Interviewer: The target is a UPF0033 domain-containing protein from Gammaproteobacteria: MTDDLQISCHLDTRGTRCPIPLLRAKQALKTMQPGELLEVLSTDPSAKGDFDAMLRHLPHEMVLHSQMAETPVVDRIVIRKGAE

The starting antibody Fv, each chain numbered sequentially, is: VH: QVQLQESGPGLVKPSQTLSLTCSFSGFSITNELDGYGWIRQPSGKGLEWLAHINDEDMKFYNPSLKSRLTISKDTSKNQVSLKITSVTAADTAVYFCARFSLGKLALVSWGQGTLVTVSS VL: DIQMTQSTSSLSASVGDRVTITCRASQSISKYLNWYQQKPGKAVKLLIYWASKLQSGVPSRFSGSGSGTDYTLTISSLQQEDFATYFCQQSYSKYLTFGQGTKLEIK

Structure prediction before any mutation:
Amino acid sequence: MTDDLQISCHLDTRGTRCPIPLLRAKQALKTMQPGELLEVLSTDPSAKGDFDAMLRHLPHEMVLHSQMAETPVVDRIVIRKGAE
Amino acid sequence: QVQLQESGPGLVKPSQTLSLTCSFSGFSITNELDGYGWIRQPSGKGLEWLAHINDEDMKFYNPSLKSRLTISKDTSKNQVSLKITSVTAADTAVYFCARFSLGKLALVSWGQGTLVTVSS
Amino acid sequence: DIQMTQSTSSLSASVGDRVTITCRASQSISKYLNWYQQKPGKAVKLLIYWASKLQSGVPSRFSGSGSGTDYTLTISSLQQEDFATYFCQQSYSKYLTFGQGTKLEIK
Repeated sequence: MTDDLQISCHLDTRGTRCPIPLLRAKQALKTMQPGELLEVLSTDPSAKGDFDAMLRHLPHEMVLHSQMAETPVVDRIVIRKGAE
Repeated sequence: QVQLQESGPGLVKPSQTLSLTCSFSGFSITNELDGYGWIRQPSGKGLEWLAHINDEDMKFYNPSLKSRLTISKDTSKNQVSLKITSVTAADTAVYFCARFSLGKLALVSWGQGTLVTVSS
Repeated sequence: DIQMTQSTSSLSASVGDRVTITCRASQSISKYLNWYQQKPGKAVKLLIYWASKLQSGVPSRFSGSGSGTDYTLTISSLQQEDFATYFCQQSYSKYLTFGQGTKLEIK
């Protein structure tokens, strides 16, 4: 596990709240190929939990979550597009 | 205005296949954050989730019933269907269709329900 | 398989009462708990999602709370139209399950 991931799609959702980050991520994943990585940036405090919950209902996988030392705190969530 | 309408046979004989259709109006069943499913309720009893299908055609079935259930979606007709094989009296219930919101993880819209009686 | 238990099957109350209905999960469901209202002859209605968030169009006298395994629905001042059956339901798992229901009746 490293932070040298090859991100295929970068999605900036900072400044928005649920469900906007989830919707935009789902739409981006629809355009991607299986195995590709989506990076999502979010300032919604519930983001990590909301993505965890949504992904339990989808074939995609959260492969990384980290927080960036900014104001407000930025969550960086990386999702692998699943095959079906 | 979102509307869900169940259509079913009313009466089915034991061992036959029960077929249900849900028609949707006021929205398209291609929305990325939506799924569509079926819940049933035997008379005087609680709610039992049966199945749902999402916009990517992923299908989820109640594990206790999975071998008897088939859910499908027809986007050109804006309909979702459920088949239950080998029915018995235990399958007598009111059958509801519902829209599942992935953004809320909740059944946000329900039909009025249709009674199906399994009787010889 | 996540079991949802509503220990009270029926509850009597009067208009104006504060009513609390409880629901317990067999394992932690991390707030992914919904509440529904069912009246005879009407479509089932979503009231609360994610334990505490009020669905659009639902009166503010309804509220939800809880986390982990224990959840409650509260009606702060019961109205005539609130006599119904209330179900909890978890969406933590992709396999959805409901509580048995609590029927709220006129005292």

Structures and binding changes alike are computer predictions, not laboratory measurements.

Compared with the start, does heavy p.Leu102Asp + p.Leu105Asn improve binding?

Designer: No, predicted binding declines sharply. In CDR-H3, Leu102 lies against the target's Lys26, Met54, His57 and Leu58, and Leu105 against its Ala53 and His57. The mutant cannot be placed reliably; polar replacements probably suit this largely helical patch poorly.

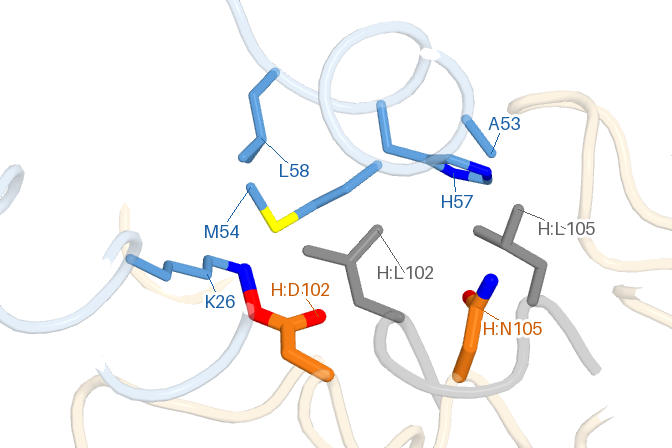
Heavy p.Leu102Asp + p.Leu105Asn, old side chains gray and new orange, with target Lys26, Ala53, Met54, His57 and Leu58 in blue. Each close-up shows one of several predicted models, with close polar atoms joined by dashes; only those that persist from model to model count as bonds in the text.

Interviewer: Would heavy p.Leu105Ile + light p.Leu96Arg hurt binding?

Designer: Yes, it's predicted to hurt badly. Light Leu96, in CDR-L3, only grazes target His57, which heavy Leu105 also meets. No dependable binding arrangement emerges. A bulky charge or altered branching could be responsible, but the mutations aren't separated.

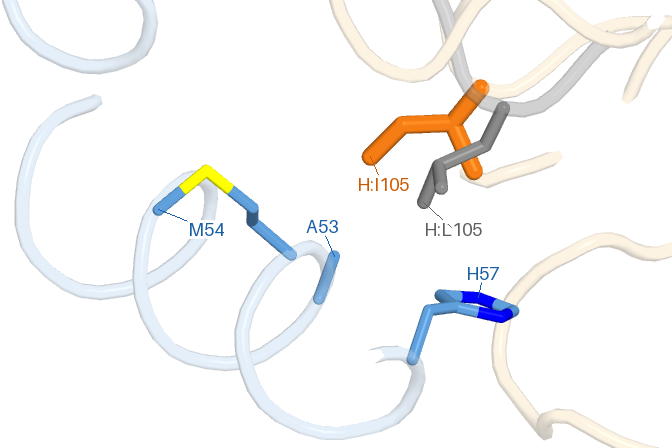
Heavy p.Leu105Ile with target Ala53, Met54 and His57.

Interviewer: How does binding shift, if at all, with heavy p.Leu102Lys?

Designer: It shifts far downward in the prediction, leaving no trustworthy placement. Both mutants with a charge here fare badly, whichever the sign, suggesting that the surface around target Met54 and Leu58 prefers a hydrophobic partner.

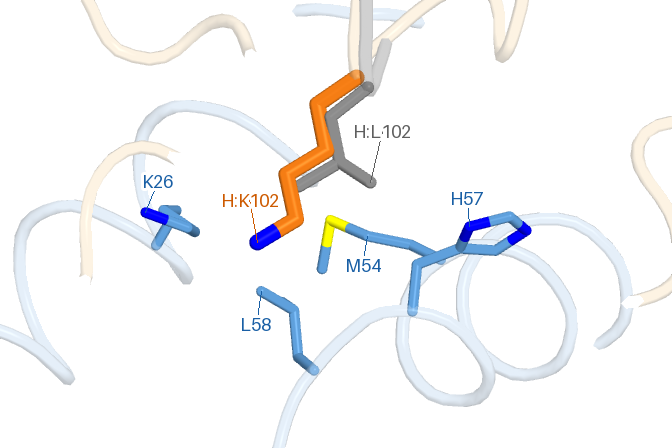
Heavy p.Leu102Lys, overlaid on the earlier design's pose, with target Lys26, Met54, His57 and Leu58.

Interviewer: Is heavy p.Glu32Leu predicted to be an improvement?

Designer: Yes, a large one, and it becomes the incumbent. This CDR-H1 glutamate makes a salt bridge with target Lys30 and a backbone hydrogen bond to Lys26. Leucine instead lies along the target's Leu23, Lys26, Gln27 and Lys30. Lysines have long hydrocarbon stems, so covering this helix may be worth more than pairing one charge. Heavy Leu33 also gains target Leu22, and heavy Glu56 hydrogen-bonds to target His60.

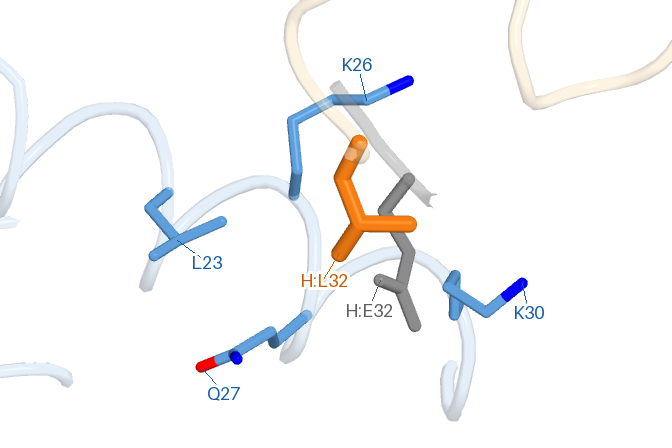
Heavy p.Glu32Leu with target Leu23, Lys26, Gln27 and Lys30.

Interviewer: Would heavy p.Gly35Leu be preferred over the incumbent?

Designer: No, the incumbent is expected to bind better. Neither residue at this CDR-H1 position contacts the target consistently, so the effect is probably indirect, with added bulk shifting nearby loops. Some contacts appear elsewhere, but heavy Glu56 loses its hydrogen bond to target His60.

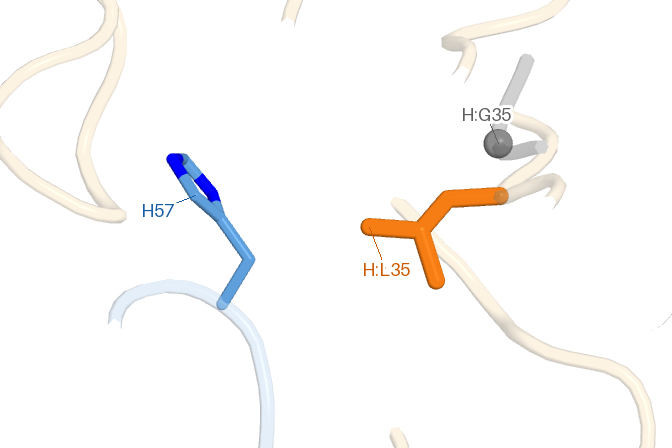
Heavy p.Gly35Leu with target His57.

Interviewer: Against the incumbent, does heavy p.Leu105Thr improve binding?

Designer: No, predicted binding is on a par, so the incumbent stays. The smaller threonine keeps contact with target Ala53 and His57 but gives up Arg56. Leucine's full length seems unnecessary here.

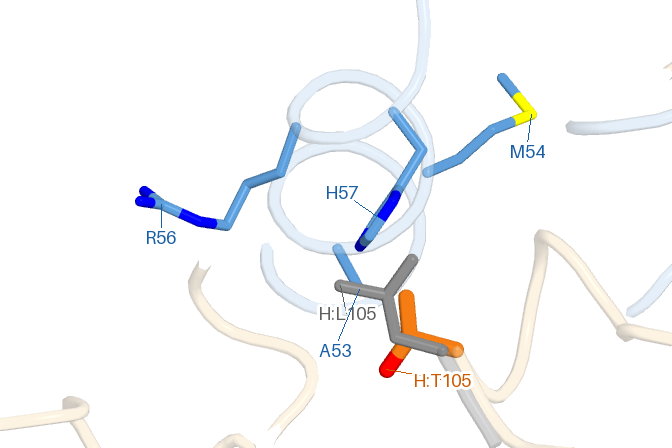
Heavy p.Leu105Thr with target Ala53, Met54, Arg56 and His57.

Interviewer: Would heavy p.Phe60Tyr hurt binding?

Designer: No, no real effect is predicted, and the incumbent stands. This CDR-H2 phenylalanine just brushes target His57, whereas tyrosine hydrogen-bonds to that residue's backbone. The bond may only repay the cost of taking the hydroxyl out of water.

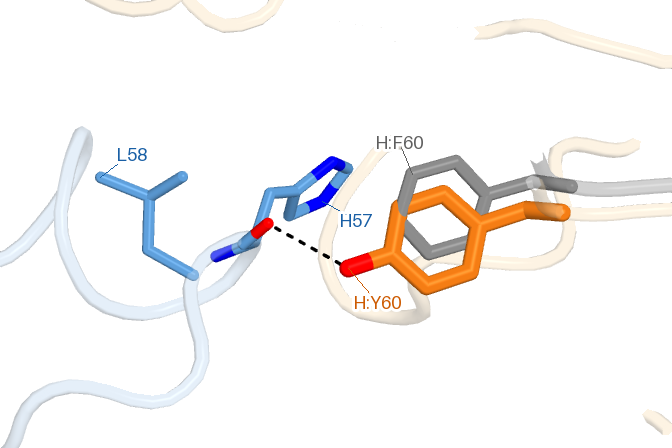
Heavy p.Phe60Tyr with target His57 and Leu58.

Interviewer: How does binding shift, if at all, with heavy p.Phe60Tyr + p.Gly103Ile?

Designer: Computed binding shifts upward, and both mutations enter the incumbent. Heavy Tyr60 again bonds to the backbone of target His57. In CDR-H3, Gly103 skims the target's Leu22, Asp50 and Ala53, while isoleucine skims its Cys18, Pro19 and Leu22. Since tyrosine alone is neutral, isoleucine seems to matter, alone or in partnership, though such faint hydrophobic contacts hardly explain the gain.

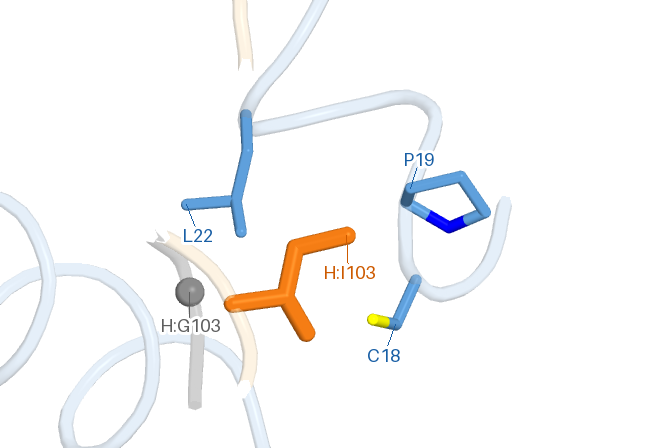
Heavy p.Gly103Ile with target Cys18, Pro19 and Leu22.

Interviewer: Is heavy p.Leu33Lys + light p.Tyr32Asp predicted to be an improvement?

Designer: No, a large step backward. Heavy Leu33, in CDR-H1, rests on target Leu22 and Leu23; lysine keeps only Leu23. In CDR-L1, aspartate trades tyrosine's packing against target Ala53 and Arg56 for a salt bridge to Arg56. Lost hydrophobic contact at either site could explain it.

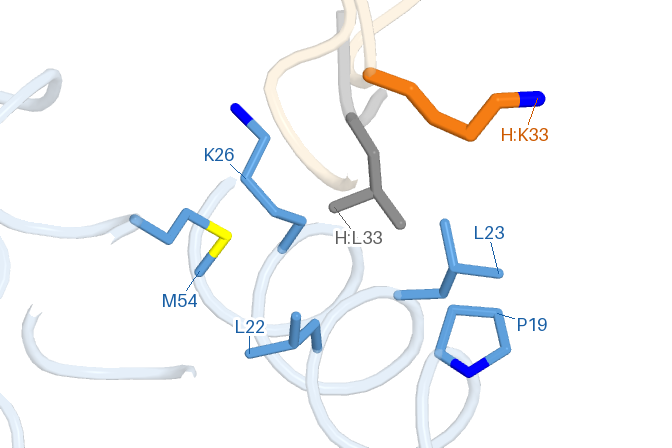
Heavy p.Leu33Lys with target Leu22, Leu23 and Lys26.

Interviewer: Would heavy p.Leu33Val be preferred over the incumbent?

Designer: No, the incumbent is predicted to bind far better. Valine meets target Leu23 and Lys26 but loses Leu22, which heavy Ile103 now presses against. Hydrophobicity alone seems insufficient; leucine's reach probably matters.

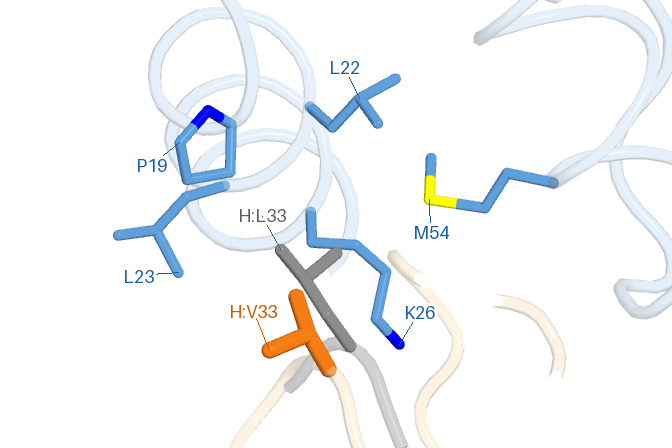
Heavy p.Leu33Val with target Leu22, Leu23 and Lys26.

Interviewer: Does light p.Tyr92Val improve on the incumbent's binding?

Designer: No, modelled binding is level, so tyrosine stays. Both CDR-L3 residues lean on target Arg56 and hydrogen-bond to it through their own backbone, which presumably makes the ring dispensable.

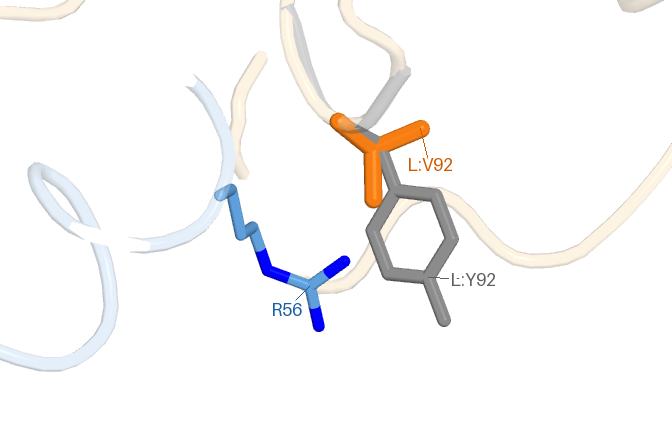
Light p.Tyr92Val with target Arg56.

Interviewer: Would heavy p.Leu105Thr hurt the present incumbent?

Designer: No, it's actually predicted to help, and it is carried forward. Threonine retains leucine's contacts with target Ala53 and His57. Meanwhile, light Trp50 regains target Asp50, and light Lys94 hydrogen-bonds to the backbone of target Arg56. Perhaps the smaller residue lets the light chain settle closer. The same mutation is neutral without heavy Tyr60 and Ile103, so its value appears to depend on the background.

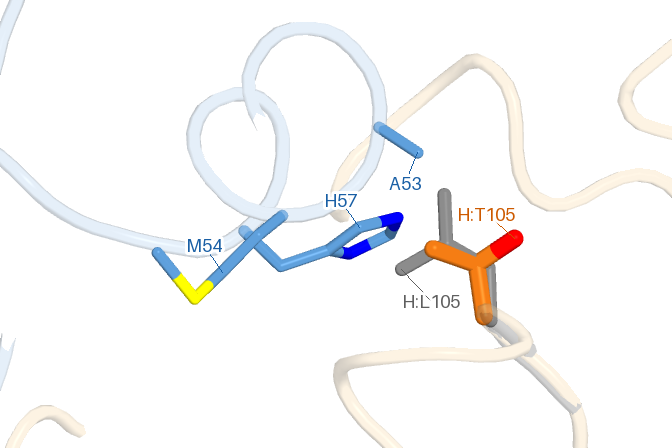
Heavy p.Leu105Thr with target Ala53, Met54 and His57.

Interviewer: How does binding shift, if at all, with heavy p.Leu33Val + p.Ile103Leu?

Designer: Predicted binding shifts downward. Heavy Leu103 sits against target Pro19 and Leu22 more fully than isoleucine does, but heavy Val33 again misses Leu22. Given its showing alone, valine is the likelier cause.

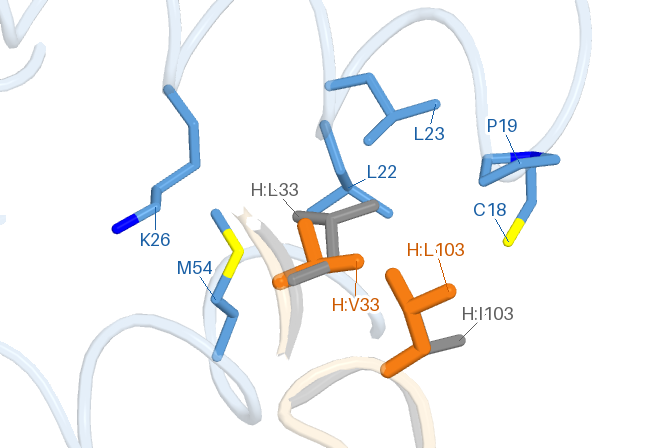
Heavy p.Leu33Val + p.Ile103Leu with target Cys18, Pro19, Leu22 and Leu23.

Interviewer: Is heavy p.Glu56Asp predicted to be an improvement?

Designer: No, roughly equal, so glutamate stays. From CDR-H2 it forms a salt bridge with target Lys26 and a hydrogen bond with His60; the shorter aspartate holds no lasting contact. New hydrogen bonds from heavy Asn54 and light Lys94 to the target backbone, at His57 and Leu58 respectively, may compensate.

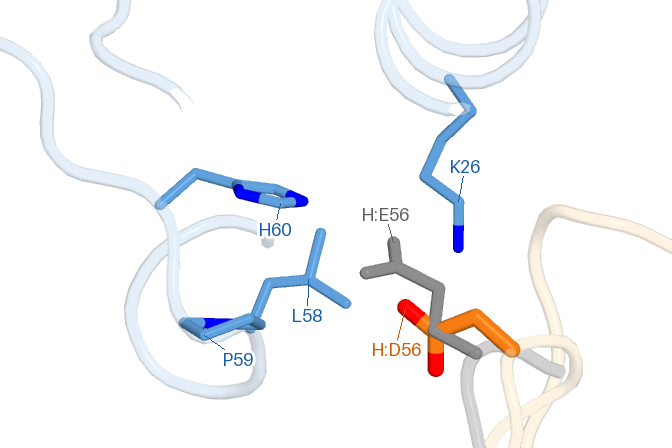
Heavy p.Glu56Asp with target Lys26, Leu58, Pro59 and His60.

Interviewer: Would heavy p.Met58Arg + light p.Tyr92Gln be preferred over the incumbent?

Designer: No, the incumbent is expected to bind better. Heavy Met58, in CDR-H2, touches target Pro59 and Glu84; arginine adds a hydrogen bond to Glu84's backbone but leaves Pro59. Light Gln92 scarcely reaches target Arg56, losing the backbone bond that tyrosine and valine both make. Either loss could matter.

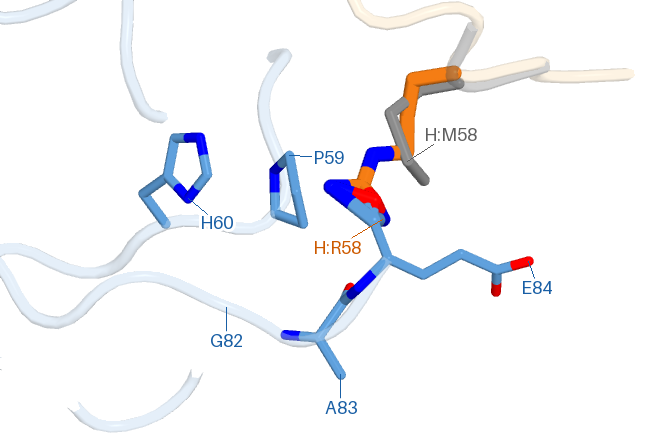
Heavy p.Met58Arg with target Pro59, His60 and Glu84.

Interviewer: Which design is best overall?

Designer: Heavy p.Glu32Leu + p.Phe60Tyr + p.Gly103Ile + p.Leu105Thr, with the light chain unchanged. It has a confidently modelled interface and is predicted to bind far better than the start: VH: QVQLQESGPGLVKPSQTLSLTCSFSGFSITNLLDGYGWIRQPSGKGLEWLAHINDEDMKYYNPSLKSRLTISKDTSKNQVSLKITSVTAADTAVYFCARFSLIKTALVSWGQGTLVTVSS VL: DIQMTQSTSSLSASVGDRVTITCRASQSISKYLNWYQQKPGKAVKLLIYWASKLQSGVPSRFSGSGSGTDYTLTISSLQQEDFATYFCQQSYSKYLTFGQGTKLEIK

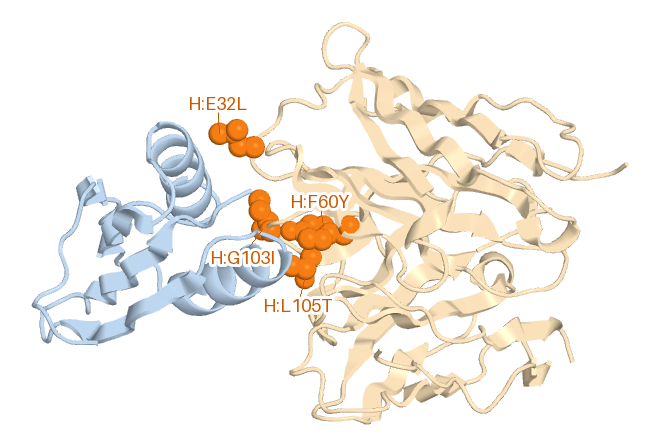
The whole final complex, target pale blue and binder pale orange, with side chains that differ from the start as orange spheres.

Interviewer: What does this target want from a binder?

Designer: The predictions favor hydrophobic cover for the target helix from Leu22 to Lys30, with leucines at heavy 32 and 33. In CDR-H3 they favor isoleucine at 103, alongside heavy Tyr60, and in that setting a compact threonine at 105. They also support keeping heavy Leu102, although it isn't among the final design's main contacts.

Target Ala53, Arg56 and His57 form a second focus, met by heavy Phe100 and Thr105, light Tyr32 and Trp50, and hydrogen bonds from heavy Tyr60 and light Ser91, Tyr92 and Lys94. Heavy Asp55 and Glu56 pair with target Lys26, though heavy 56 tolerates aspartate, as light 92 does valine.

The predictions disfavor charge at heavy 102, shortening heavy 33 to valine, and leucine's bulk at heavy 35. Every mutant that swaps a hydrophobic interface residue for a charged one is predicted to bind worse, even when a new salt bridge forms.